The starting design was a 124-residue nanobody directed at an HMA domain-containing protein from the Parcubacteria group.

Target sequence: MAIIKKKYNVEGMHCGACATGIQMYLSNTDGVKNVSVDYNSKKAEVEYDDAKISDEGIAKAVSELGYTIKPE

Starting nanobody: EVQVVESGGGLVQPGGSLRLSCAASGFTFDEDSTVIAWYRQAPGNQHERVAIIFHRDITAYRDSVKGRFTISRDNAKNTGYLQMNSLKSEDTAVYYCATYEVDEDSNSNVNEYWGQGTQVTVSS

Predicted structure:
């Protein structure tokens, strides 16, 4: 078990509620320990267990909502 | 004053259906700025989010309820809904509606409002 804390750029958000929705969805995703998504900066910071989820898994979860997330 | 009130809970047999309602007053739902989530909590457990609807009706579900539960809302009636089909005993919990009002151009200030909960019991 390794806890990874990583920063991402988020694309496709059009209002503050987009950021809140992504944050809420990711926070309930298995392996994600902490998440913040900021609408103004278009950045996210995700803390996750790399034994349970990967960058690809996080990106897939975000894409299911119609948004795009990419590592800085 | 802001209020959120859940209704529609009750006792149902396994395989049955219930529709929960989440009526809000004191603010108006907006398709862009309002986030609605349904949570549930069984005795001895932490609460868990089962469904979320936000920005222009984007929806997401907990894996254990996908295909069985449907979240929706009617912004004109200021009401959210959770349709629960194919209910199982493990769905037994108090269900809470949470509403979130987020500024149009920022998510640093989020107003969060919760109802008192409605009991759902699935038992034969």
């Amino acid at each position: 078990m390794a806890i990874i804390k990583k920063k991402y750029n988020v694309e496709g958000m059009h209002c503050g509620a987009c950021a809140t929705g992504i944050q809420m969805y990711l926070s309930n995703t298995d392996g994600v320990k902490n998440v913040s998504v900021d609408y103004n900066s278009k950045k996210a910071e995700v803390e996750y267990d790399d034994a349970k989820i990967s960058d690809e898994g996080i990106a897939k979860a975000v894409s299911e909502l119609g948004y795009t997330i990419k590592p800085e | 004053e802001v209020q959120v009130v859940e209704s529609g809970g009750g006792l149902v047999q396994p395989g049955g259906s219930l529709r929960l309602s989440c009526a809000a007053s004191g603010f108006t739902f907006d398709e862009d700025s309002t986030v609605i989530a349904w949570y549930r909590q069984a005795p001895g457990n932490q609460h868990e989010r089962v469904a979320i609807i936000f920005h222009r009706d984007i929806t997401a579900y907990r894996d254990s309820v996908k295909g069985r539960f449907t979240i929706s809302r009617d912004n004109a009636k200021n009401t959210g809904y959770l349709q629960m089909n194919s209910l199982k005993s493990e769905d037994t919990a108090v269900y809470y509606c949470a509403t979130y009002e987020v500024d149009e151009d920022s998510n640093s200030n989020v107003n969060e409002y919760w109802g008192q909960g409605t009991q759902v019991t699935v038992s034969s």

Residues are numbered sequentially along each chain, without an antibody numbering scheme. All structures and effects on binding were computed, and none was measured.

The nanobody sat against a largely helical face. Its V35, I52, Y100 and framework R49 gathered around target M24. In CDR2, F54 lay against target C18, G21, L65 and Y67, flanked by binder H55 and I58. In CDR3, V102 covered target G16, A17 and T20, while binder E104 and N107 hydrogen-bonded to the target backbone.

With F54→M, A60→V and N107→L in place, the nanobody was predicted to fall far short of the starting design. No reliable pose emerged. Leucine cannot make the side-chain hydrogen bonds that N107 had offered the backbone of target V37 and Y39, and methionine lacks the ring of F54, so either loss may have mattered.

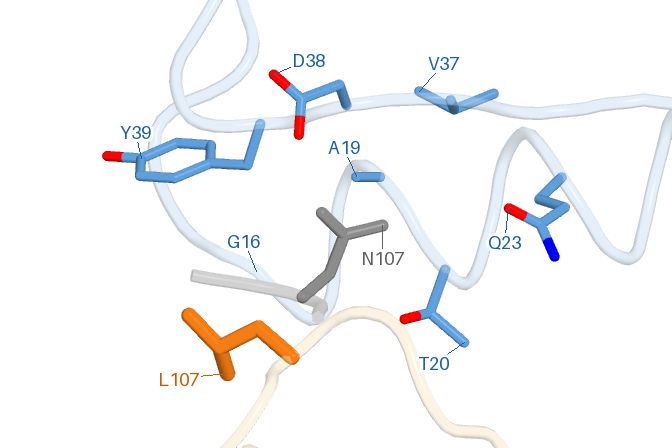
N107→L near target G16, A19, V37 and Y39, with the old side chain gray, the new one orange and target residues blue. The close-ups each come from a single predicted structure, whose polar contacts are dashed; the text follows the consensus of the predictions, so the two can differ.

Against the target, the F54→I, E104→P and D105→Y form was predicted to perform worse than the start. The shorter I54 reached only target G21, giving up C18, L65 and Y67, a plausible cause of the decline. P104 kept the backbone hydrogen bond to target G16, whereas Y105 lost the one to target N40.

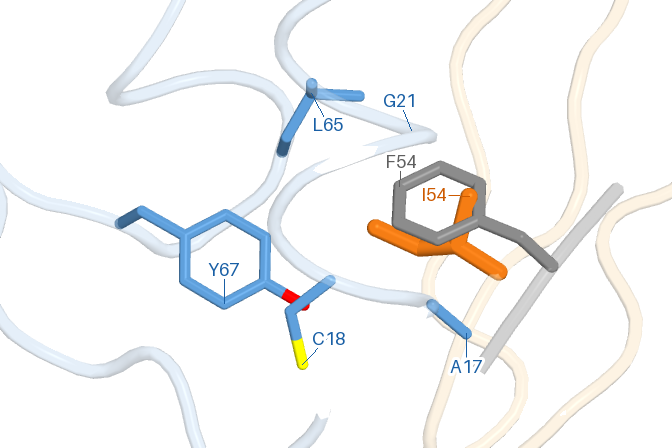
F54→I beside target C18, G21, L65 and Y67.

After H55→I and T59→G, predicted binding was far worse than that of the start, and the nanobody could not be placed with confidence. H55 had rested on target C15 and C18, while T59 only grazed target L65. A branched side chain may have suited the cysteines poorly, or glycine may have loosened CDR2.

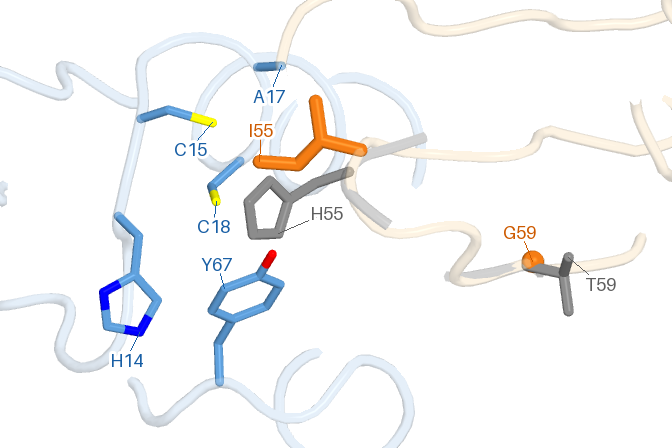
H55→I and T59→G, laid onto the earlier pose, near target H14, C15 and C18.

The V35→I, E104→P and D105→E variant was a keeper, predicted to bind better than the start. In CDR1, I35 retained target M24 and also reached A17 and T20, suggesting that its extra carbon filled space along the helix. P104 preserved the bond to target G16 and may have stiffened CDR3, while E105 only brushed target Y39 and N40. All three mutations were carried forward.

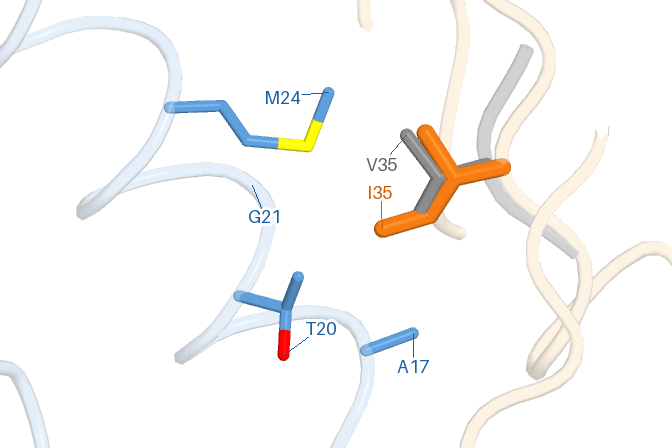
V35→I beside target A17, T20, G21 and M24.

With S33→W, Y100→M and V102→K, the nanobody was expected to underperform the best design so far by a wide margin. Its pose was uncertain. Lysine brought a charge where V102 had fitted against target G16, A17 and T20, and tryptophan added bulk near target A17, either of which could have disrupted the fit.

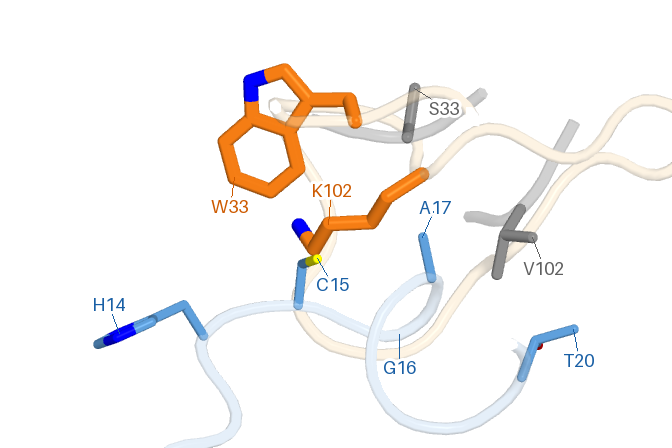
V102→K and S33→W near target C15, G16, A17 and T20.

The A37→D, P104→V and S106→Q form performed far worse in the prediction than the best design so far, and gave no dependable pose. Binder A37 had sat at the edge of target M24, where a partly buried aspartate would probably be costly. The two CDR3 mutations could also have disturbed the loop near target G16.

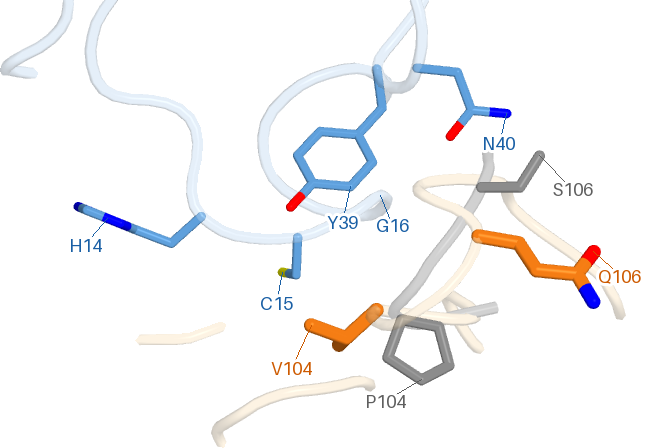
P104→V and S106→Q, laid onto the earlier pose, near target G16, Y39 and N40.

Computed binding after D32→S, F54→R and Y100→T was far worse than that of the best design so far. The new contacts could not be trusted, but the design had given up aromatic rings that lay against target L65 and Y67 on one side and M24 on the other. Charged or small polar replacements probably suited those surfaces poorly.

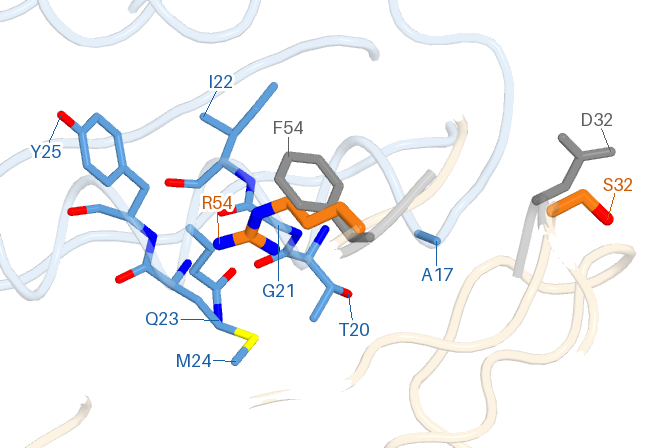
F54→R and D32→S, laid onto the earlier pose, with target A17, T20, G21 and M24.

The I35→T, I58→V and E105→M variant was dropped, with far weaker predicted binding and no settled pose. Threonine put a hydroxyl where I35 had met target A17, T20 and M24, and valine shortened the side chain facing target L65 and Y67. Both plausibly thinned the nonpolar packing.

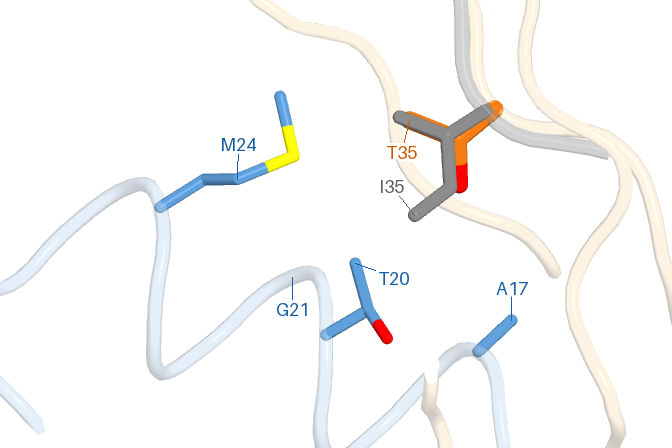
I35→T, laid onto the earlier pose, beside target A17, T20 and M24.

With I58→R and E105→D in place, the modelled nanobody underperformed the best design so far. R58 stayed against target Y67 and hydrogen-bonded to it and to the backbone of L65, although isoleucine's packing on L65 was gone. D105, like E105, only skimmed target Y39 and N40. These contacts did not clearly explain the decline.

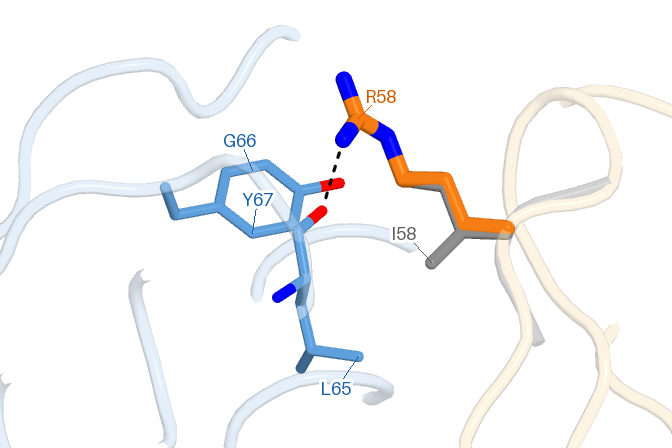
I58→R beside target L65, G66 and Y67.

Against the target, the S33→A, F54→W and V102→M form was predicted to do far worse than the best design so far. Its placement was unreliable. F54 had fitted over target C18 and G21, and V102 over target G16, A17 and T20, so their larger replacements may have crowded the helix.

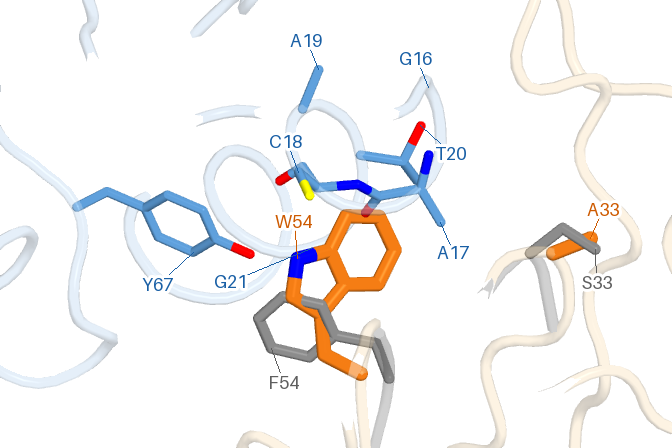
F54→W and S33→A, laid onto the earlier pose, near target A17, C18, G21 and Y67.

Predicted binding after E105→Q and N107→G was far worse than that of the best design so far. Q105 remained peripheral. G107 made a backbone hydrogen bond to target T20, but lost asparagine's packing on target G16 and A19 and its bonds to V37 and Y39. That suggested the N107 side chain anchored CDR3, although it was not changed alone.

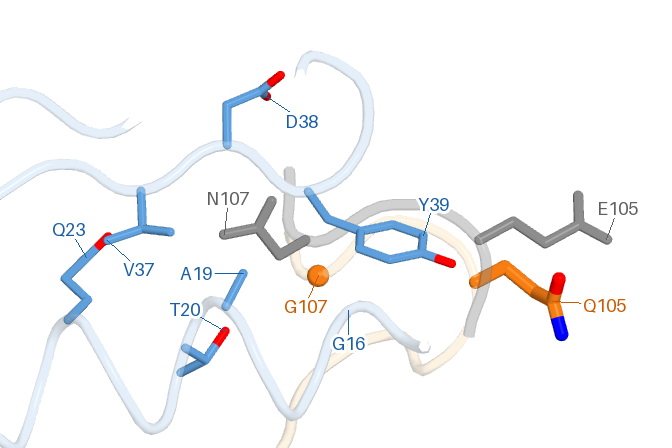
N107→G and E105→Q near target G16, A19, T20, V37 and Y39.

The I58→R, T59→A and A60→G variant was predicted to bind better than the best design so far, and all three mutations were kept. R58 lay against target G66 and Y67, hydrogen-bonding to Y67 and the backbone of L65 and G66. A59 and G60 made only light contact. Elsewhere, binder K66 gained a salt bridge with target E64, and binder D32 and H55 reached target C15 and H14, respectively. Since R58 had earlier appeared in a losing design, its smaller neighbours may have helped CDR2 settle.

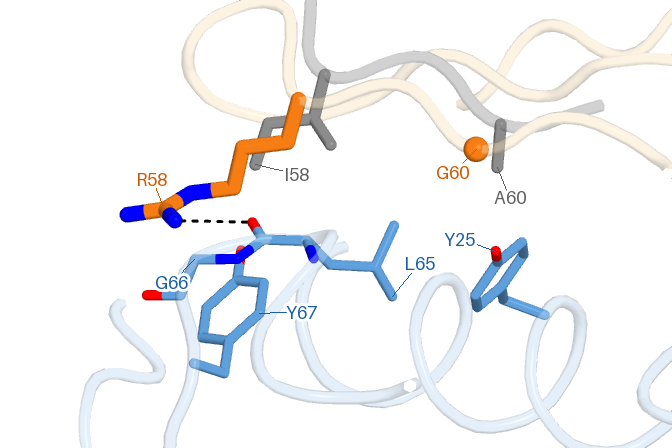
I58→R and A60→G beside target Y25, L65, G66 and Y67.

With H55→Q and Y100→V in place, the nanobody was expected to underperform the best design so far. Q55 kept target C15 and C18 and bonded to Y67, but left H14. V100 still met target M24, while binder R62 lost a hydrogen bond to target N28. Giving up the two rings may have reduced the surface buried.

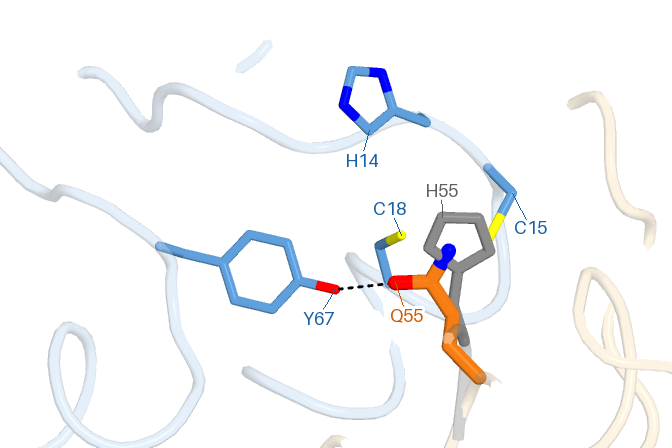
H55→Q beside target H14, C15, C18 and Y67.

The R56→L, Y100→M and S106→L form was computed to perform far worse than the best design so far. L56 lost arginine's light touch on target H14, M100 stayed on target M24, and L106 grazed only target N40. Binder D32 and H55 also let go of target C15 and H14, respectively, hinting that this edge of the interface had loosened.

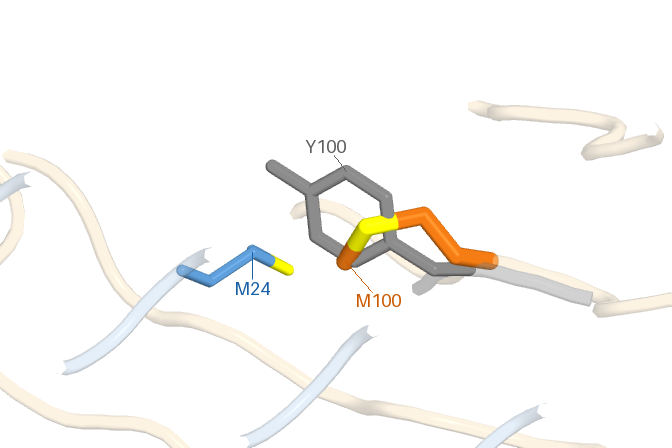
Y100→M beside target M24.

After I52→V, V102→L and E105→F, modelled binding was far worse than that of the best design so far. V52 still touched target M24 and F105 stayed at the margin, while L102 kept target A17 and T20 but lost G16. Binder R62 again lost its bond to target N28. These modest changes did not fully account for so large a fall.

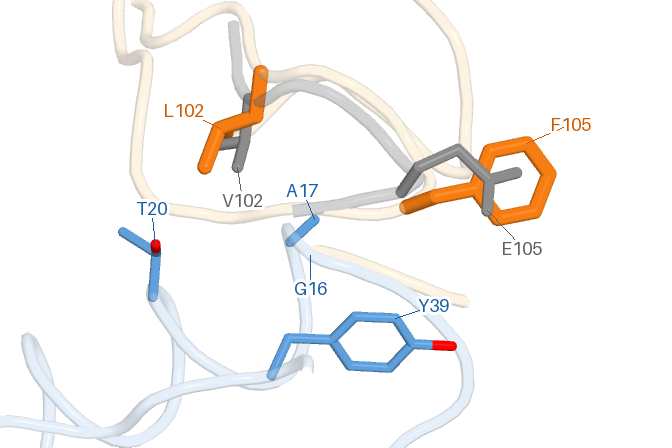
V102→L and E105→F near target G16, A17, T20 and Y39.

The G60→A, P104→E and E105→Y variant was set aside, with weaker predicted binding than the best design so far. A60 rested on target Y25, Y105 leaned on target Y39, and E104 kept the backbone bond to target G16. However, binder D32 lost target C15, and binder R49 lost its bond to target N28. Restoring alanine and glutamate may have undone favourable loop shapes.

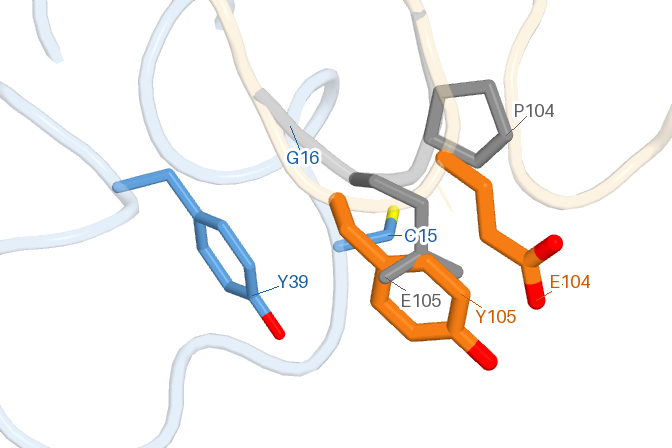
P104→E and E105→Y near target C15, G16 and Y39.

With D30→R and E31→D in place, the nanobody was predicted to outbind the best design so far, and both mutations were carried forward. Neither CDR1 position touched the target consistently, before or after, so contacts did not explain the gain. The loop's reduced negative charge or an altered shape may have contributed.

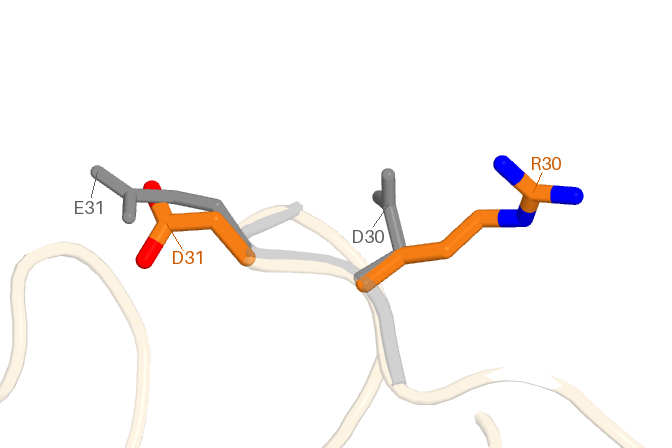
D30→R and E31→D, with no target residue close enough to be drawn.

Against the target, the I35→M, A37→M and F54→Y form was predicted to perform far worse than the best design so far. M35 kept only target M24, while M37 reached target Y25 and N28. Y54 hydrogen-bonded to target Y67 but retained packing only on G21. The pose shifted and binder R49 left target M24, suggesting that the added bulk did not fit the original arrangement.

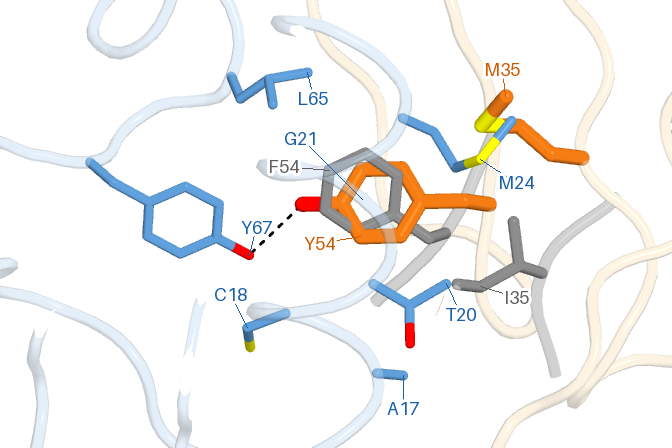
F54→Y and I35→M near target C18, G21, M24 and Y67.

Computed binding after V102→L, P104→Q and N107→R was far worse than that of the best design so far. L102 held only target G16, and Q104 lost the backbone bond to that residue. R107 bonded to target N40 in place of V37 and Y39. Together, the longer side chains seemed to have pushed CDR3 out of its close fit.

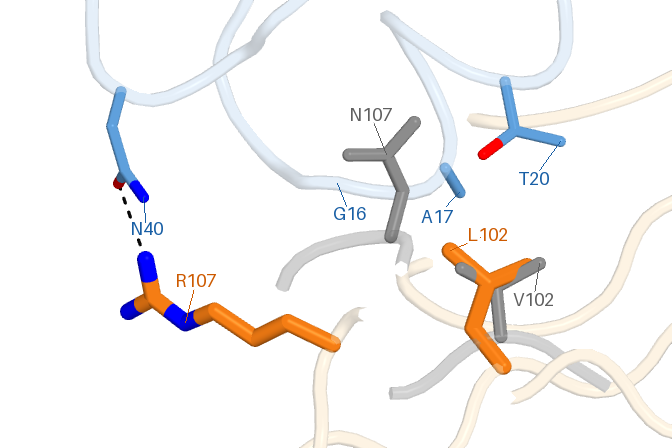
N107→R and V102→L, with the old binder laid onto the new pose, near target G16, A17, T20 and N40.

The best design overall carried D30→R, E31→D, V35→I, I58→R, T59→A, A60→G, E104→P and D105→E. It was predicted to bind far better than the start, with a confidently modelled interface.

Final nanobody: EVQVVESGGGLVQPGGSLRLSCAASGFTFRDDSTIIAWYRQAPGNQHERVAIIFHRDRAGYRDSVKGRFTISRDNAKNTGYLQMNSLKSEDTAVYYCATYEVDPESNSNVNEYWGQGTQVTVSS

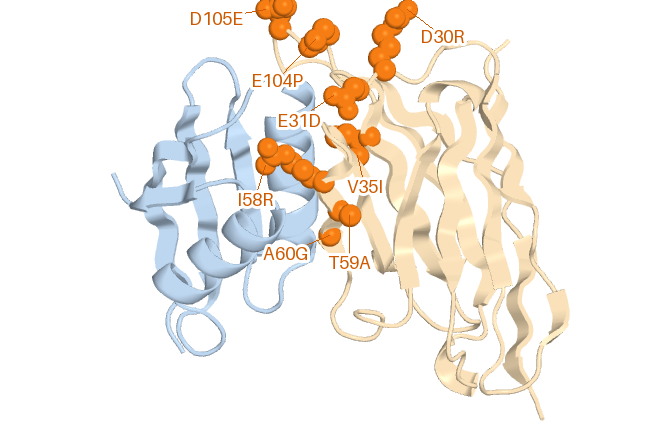
The final complex, with the target pale blue, the binder pale orange and side chains that differ from the start as orange spheres.

The predictions favoured a binder that covered the target helix from G16 to M24 with closely sized, mostly nonpolar side chains: isoleucine at 35 and 52, phenylalanine at 54, tyrosine at 100 and valine at 102. Around that core, they favoured binder H55 against the target cysteines, N107 bonding to the backbone of target V37 and Y39, and a backbone bond from position 104 to target G16, which proline preserved. Arginine at 58 suited target L65 to Y67 when accompanied by small residues at 59 and 60, and framework R49, R62 and K66 added polar contacts with target M24, N28 and E64.

Because mutations came in groups, each single preference remained an inference. The predictions disfavoured designs that made binder position 54 smaller, larger or charged, lengthened 102, replaced H55, Y100 or N107, or put polar groups at 35 or 37 beside target M24.